The target is a biotin/lipoyl-containing protein from Dokdonia.

Target sequence: MSSPNIITFKCPPGMNADDSVTVDKLTITLNQKVKKGQLLAILSSGNYEVEITAESDGIITELLIEEDQILHRNDIMWKIKTINIAN

Starting minibinder: MKKEKEKIEKQIREIAEYFKRQAKENKKAKKKFPLKYRFFWEIGGKLVEIYEVEFPYYAEISN

A model of the two together, with the target as the first chain:
């Protein structure tokens, strides 16, 4: 019970510190169960995009963004509670 | 075409430096994620994917 189990995911960097990105695709909703490797979002700007996938099984406990929202680096996007799924 | 490629390569190096600094700032409790970046440029009015690069992103973990 003392192990860390909540992941706070923040907007990654763009091409420079002031670049913004747009949430091009958002596949998740609040309280959704996600699996390792599942696509969560695609962020885009000008000439690049960032594909974000889940690193572990878990549940989306906070979702602070929506599609078409403009984000800047370090904006909190979501929190995932990791879970050990026996099956 | 060479100048455009070199520009994107410079951008990739700058992003890599950001992740190195972030890793230092988030040494406490972190979870490592591979983030996939795809870079494009315009050729003949169409966007063409030039590079696909993965960076380690370190996300904060808490109780």
């Amino acid at each position: 019970m003392s192990s860390p189990n909540i992941i706070t995911f923040k907007c990654p960097p763009g091409m420079n510190a002031d670049d913004s990105v747009t949430v091009d695709k958002l596949t998740i909703t609040l309280n959704q169960k996600v699996k390792k490797g599942q696509l969560l979002a695609i962020l885009s700007s000008g000439n690049y995009e960032v594909e974000i996938t889940a690193e572990s099984d878990g549940i989306i406990t906070e979702l602070l963004i929506e599609e078409d929202q403009i984000l800047h680096r370090n904006d909190i996007m979501w929190k995932i509670k990791t879970i050990n799924i026996a099956n | 075409m060479k100048k455009e490629k070199e520009k994107i390569e410079k951008q990739i190096r700058e992003i890599a430096e950001y992740f190195k600094r972030q890793a230092k700032e988030n040494k406490k409790a972190k979870k490592k994620f591979p983030l996939k970046y795809r870079f494009f440029w315009e050729i003949g009015g169409k966007l063409v994917e030039i590079y696909e690069v993965e960076f380690p992103y370190y996300a904060e973990i808490s109780n």

Everything said here about structures and binding comes from computational prediction, not from measurement.

The first mutant, L35F/E60G, is a poorer predicted binder than the starting design, which remains the reference. In the binder's first strand, Leu35 rests against a hydrophobic patch formed by target Phe9, Pro12, Val50 and Ile52, while loop residue Glu60 pairs its backbone with target Thr8. The mutant cannot be placed reliably on the target. Phenylalanine may crowd the patch, or glycine may loosen the loop.

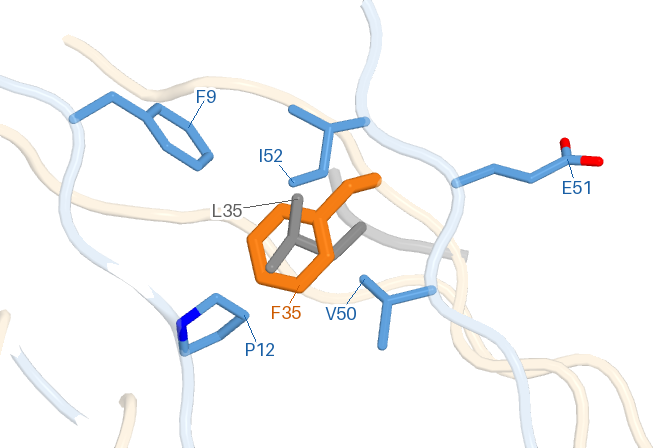
L35F, with the old side chain in gray, the new one in orange, and target Phe9, Pro12, Val50, Glu51 and Ile52 in blue. Only one of the repeated predictions is pictured each time, with dashes for its possible hydrogen bonds; the text follows the consensus of the predictions, so the two can differ.

K36Q/S62F gives a much poorer predicted binder. Binder Lys36 holds target Glu51 through a backbone hydrogen bond and a salt bridge, and Ser62, in the terminal loop, bonds to the backbone of target Asn5 and Ile6. Glutamine removes the charge and phenylalanine adds bulk, but with no dependable model of the complex, neither can be singled out.

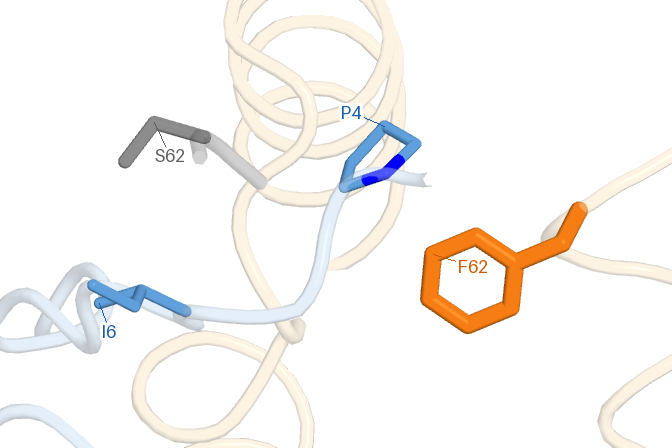
S62F, laid onto the reference pose, beside target Pro4 and Ile6.

With L35K/F40N, the design is a far poorer predicted binder, and its position on the target is uncertain. Binder Phe40 normally lies across target Asn47, Tyr48 and Glu49, and asparagine offers much less surface to cover them. Lysine at binder position 35 would bring a charge into the hydrophobic patch, so both changes plausibly undermine the first strand's packing.

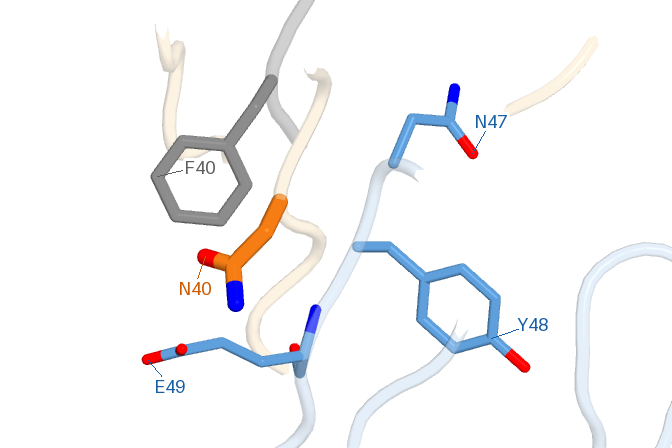
F40N, superimposed on the reference pose, with target Asn47, Tyr48 and Glu49.

P34G/P56Y is a better predicted binder and becomes the reference. Binder Pro34 had leaned on target Glu55, whereas Gly34 has no consistent partner in this model, and position 56 has none before or after. In the binder's helix, Gln11 gains a hydrogen bond to target Asn47. These contacts explain little. Both prolines sat in strands, and since proline lacks a backbone NH, replacing them may permit more regular strand pairing.

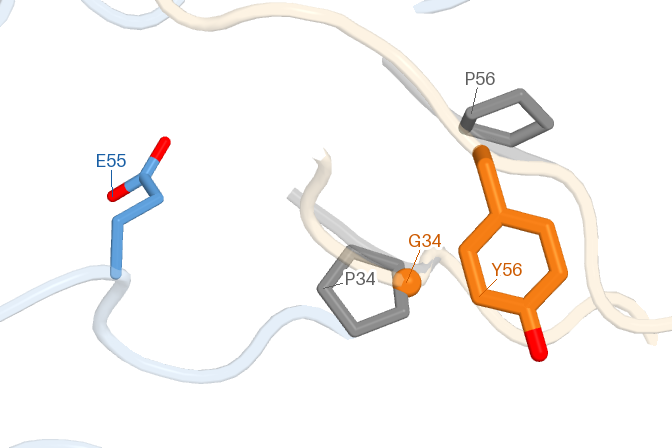
P34G and P56Y, shown with target Glu55.

I15T/N63H makes a much poorer predicted binder. Ile15, in the binder's helix, grazes target Pro13 and Gly14, and threonine loses even that. At the binder's end, Asn63 brushes target Pro4 and Asn5, while histidine brushes Ser3. New contacts from binder Phe33 to target Ile80 and from binder Ser62 to target Ile6 do not compensate. Such small differences hardly explain the drop, though threonine may weaken the helix.

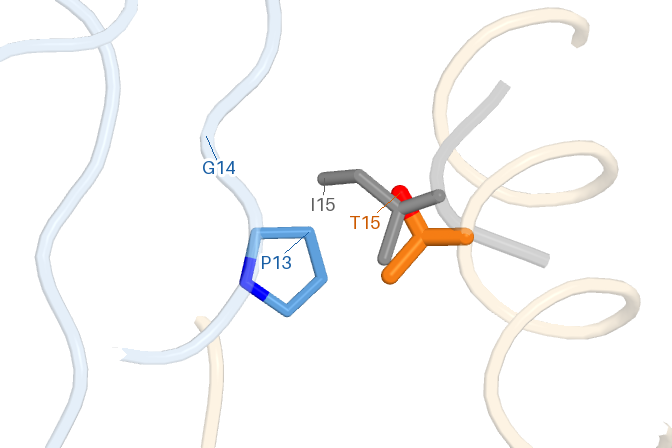
I15T beside target Pro13 and Gly14.

The Y18I/L35Y mutant is a far poorer predicted binder, with no trustworthy placement on the target. In the reference, helix residue Tyr18 covers target Pro13, and binder Leu35 fits against target Pro12, Val50 and Ile52. Isoleucine gives up an aromatic face well suited to proline, and tyrosine may be too large for the leucine's site.

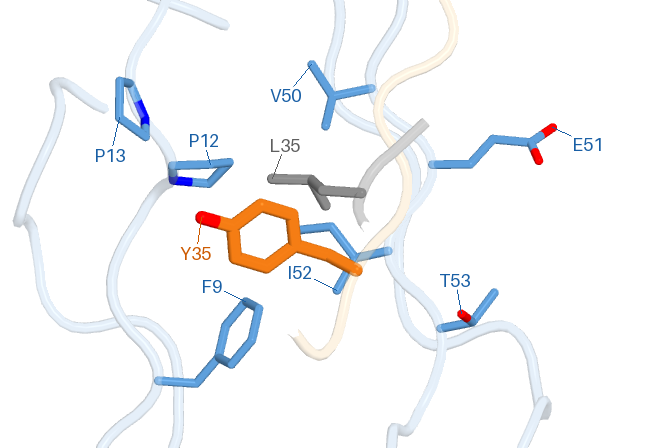
L35Y among target residues including Phe9, Pro12, Val50 and Ile52.

K32L alone yields a better predicted binder and is carried forward. Binder Lys32, early in the first strand, had no lasting contact, but leucine packs against target Ile7 and Thr82 and forms a backbone hydrogen bond with Glu55. Its neighbors engage too: the Lys31 backbone bonds to target Ser56, and Phe33 leaves target Glu55 and reaches Leu40. Farther away, binder Gln11 switches from target Asn47 to the Gly14 backbone, and binder Ser62 loses its backbone pairing with target Ile6. A compact hydrophobic side chain appears to seat this end of the strand.

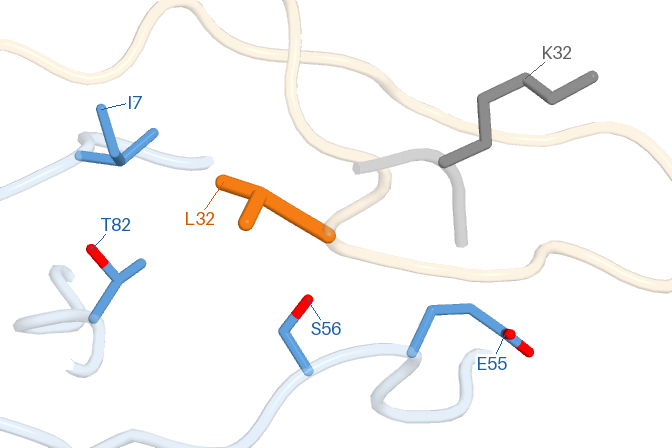
K32L, with the old binder laid onto the new pose, near target Ile7, Glu55, Ser56 and Thr82.

I8L/V53Y is a much poorer predicted binder than this new reference. In the binder's helix, Ile8 only skims target Met15 and Asn47, and leucine packs more fully against Met15. Position 53, in the second strand, has no regular target contact with either side chain. Hydrogen bonds from binder Gln11 to target Gly14 and from binder Lys31 to target Ser56 disappear, suggesting a disturbed fit at both ends of the interface.

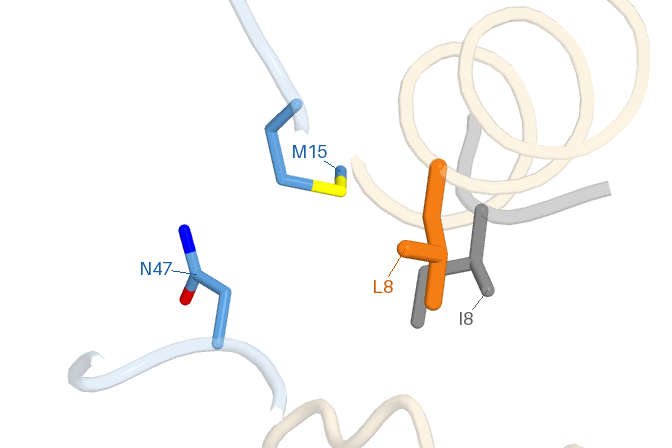
I8L next to target Met15 and Asn47.

The single change L35N produces a far poorer predicted binder that finds no convincing pose. Asparagine is close to leucine in size but polar, and probably a bad match for target Pro12, Val50 and Ile52. This mutant isolates the importance of binder Leu35, although it does not clear the accompanying changes in the earlier double mutants.

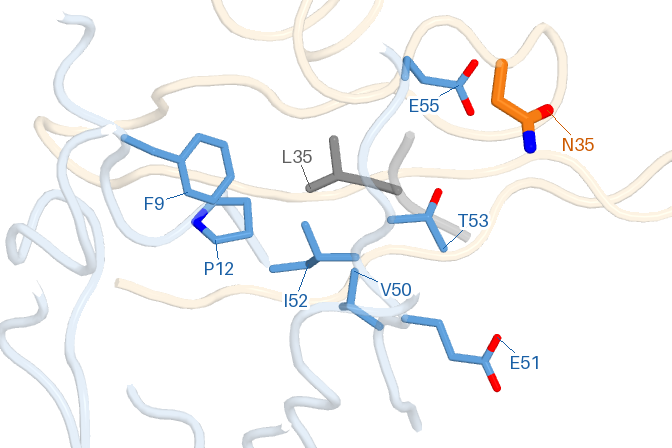
L35N, overlaid on the reference pose, with target residues including Phe9, Pro12, Val50 and Ile52.

W41E/E60K is a better predicted binder, and both changes enter the reference. Binder position 41, in the first strand, has no persistent target contact before or after, and Lys60 loses the faint touch that Glu60 made with target Ile7. The only gain is firmer packing of binder Ile15 against target Pro13. The contacts leave the improvement largely unexplained, and it may arise within the binder's own fold.

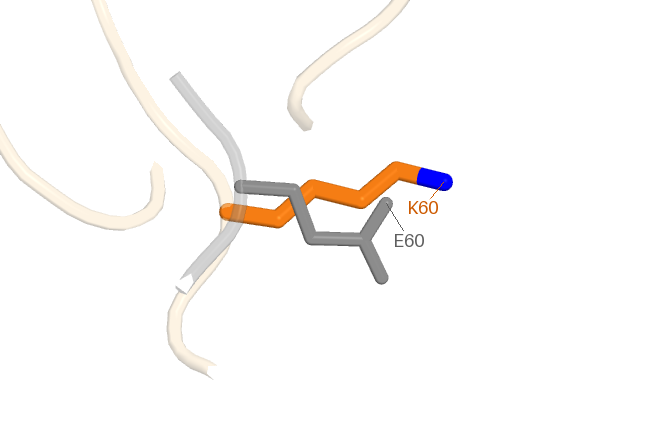
E60K, with no target residue near enough to be drawn.

Y18T/F40L leaves a much poorer predicted binder whose pose is unresolved. It removes two binder rings, that of Tyr18 on target Pro13 and that of Phe40 on target Asn47, Tyr48 and Glu49. Leucine remains hydrophobic but may cover that stretch less well. Neither position is ever changed alone, so the case for each ring is only suggestive.

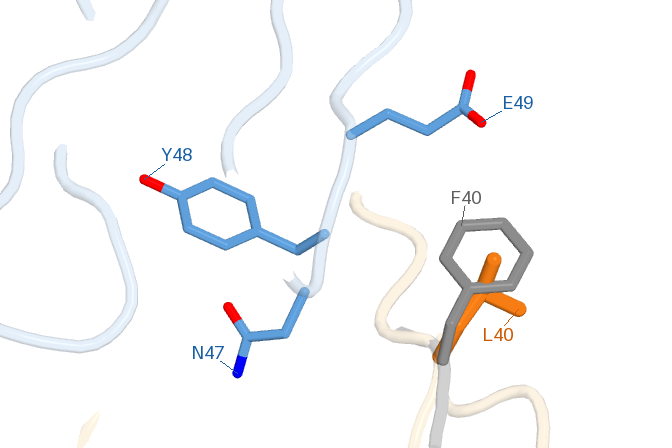
F40L alongside target Asn47, Tyr48 and Glu49.

Q11K/F33Y is a far poorer predicted binder. Binder Gln11 hydrogen-bonds to the backbone of target Gly14 and Met15, and lysine keeps no stable contact. Binder Phe33 nestles among target Phe9, Leu40, Ile52, Trp78 and Ile80; tyrosine adds a hydrogen bond to Trp78 but loses Ile80. The pose shifts, with binder Ile15, Tyr18 and Phe19 all leaving target Pro13, the first two for Met15 and Gly14 respectively. Either the lost helix anchor or a hydroxyl in a hydrophobic pocket could be responsible.

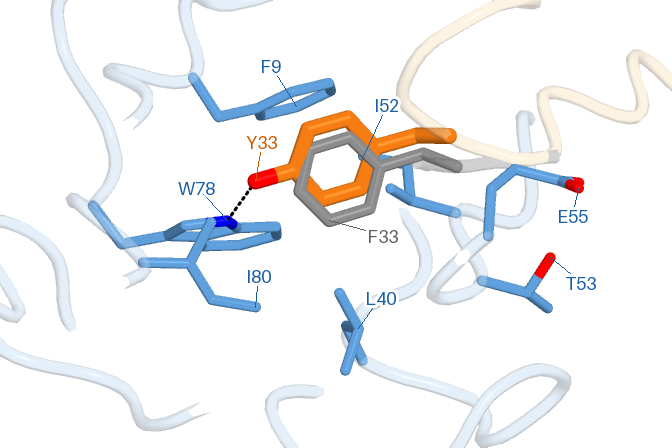
F33Y amid target residues including Phe9, Leu40, Ile52, Trp78 and Ile80.

Combining E4D/L32F gives a much poorer predicted binder, without a reliable model of the complex. Glu4, in the binder's helix, has no sustained target contact, whereas binder Leu32 sits on target Ile7 and pairs with the Glu55 backbone. A ring too bulky for that site is one reading, but aspartate also favors helices less than glutamate does.

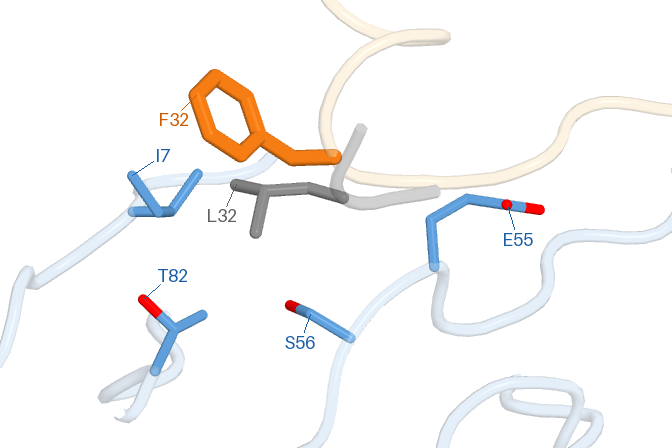
L32F near target Ile7, Glu55, Ser56 and Thr82.

L32Q by itself is a far poorer predicted binder and cannot be docked with confidence. Glutamine could in principle keep the backbone bond to target Glu55, so the loss points to the side chain's hydrophobic contact with target Ile7. That agrees with leucine's earlier advantage over lysine.

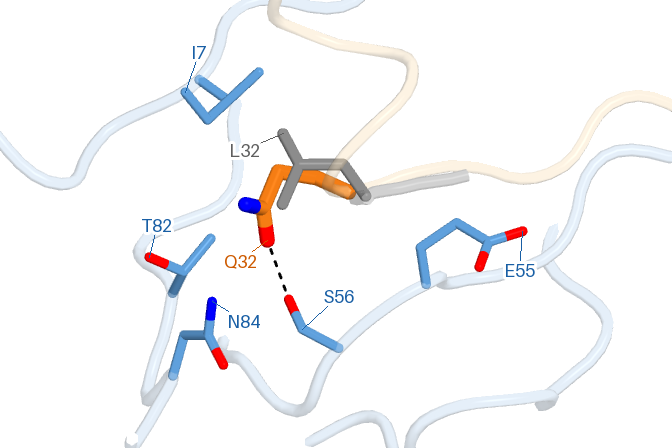
L32Q with target Ile7, Glu55, Ser56, Thr82 and Asn84.

K30R/Y57W results in a much poorer predicted binder with no well-defined pose. Binder Lys30 lightly touches target Ser56, Thr82, Ile83 and Asn84, and Tyr57, in the second strand, rests on target Phe9. Both changes keep the general chemistry while enlarging the side chain, so crowding is possible, though the contacts do not establish it.

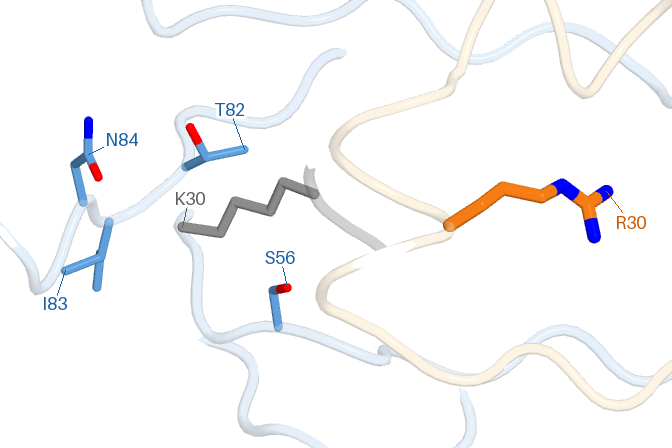
K30R, placed on the reference pose, beside target Ser56, Thr82, Ile83 and Asn84.

G34P, which restores a starting residue, makes a far poorer predicted binder that lacks a credible pose. In the current reference, binder Gly34 forms a backbone hydrogen bond with target Thr53. Proline restricts the backbone and cannot donate such a bond, so it probably interrupts the pairing. The starting design accommodated Pro34, but it did not have the backbone bonds at binder positions 32 and 34.

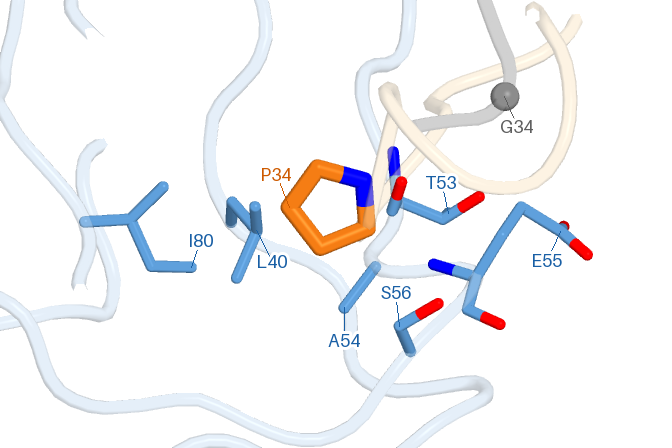
G34P, laid onto the reference pose, with target residues including Thr53, Ala54 and Glu55.

The best design overall carries K32L/P34G/W41E/P56Y/E60K. It is a far better predicted binder than the start, and its interface is modelled with confidence.

Final sequence: MKKEKEKIEKQIREIAEYFKRQAKENKKAKKLFGLKYRFFEEIGGKLVEIYEVEFYYYAKISN

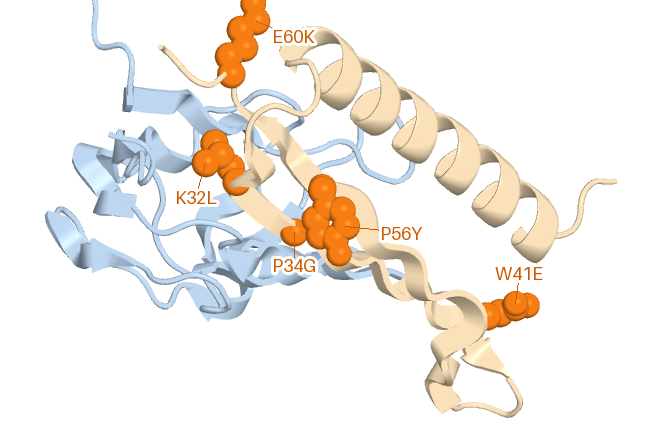
The whole final complex, with the target in pale blue, the binder in pale orange and the side chains that differ from the start as orange spheres.

Against this target, the predictions favor a binder strand that pairs along target Asn47 to Glu55. Binder positions 32, 34, 36, 38 and 40 make backbone bonds with target Glu55, Thr53, Glu51, Glu49 and Asn47, respectively. Single changes give the firmest guidance: leucine at binder position 32 against target Ile7, glycine over proline at 34, and leucine at 35 against target Pro12, Val50 and Ile52.

Other preferences rest on modelled contacts and double mutants. They favor binder Phe33 in the pocket around target Leu40 and Trp78, Phe40 over target Asn47 to Glu49, and Tyr57 on target Phe9. Binder Tyr37 and Phe39 lie against target Tyr48, and binder Arg38 forms salt bridges with target Glu49 and Glu51, though none of these is varied. On the binder's helix, the models favor Gln11 bonding to the backbone of target Gly14 and Met15, with hydrophobic or aromatic side chains at 15, 18 and 19 around target Pro13.

The predictions argue against proline in the pairing strand and against polar or charged side chains at binder positions 32 and 35. Less certainly, they also disfavor aromatic rings in place of those leucines, and changes that draw the helix away from target Pro13.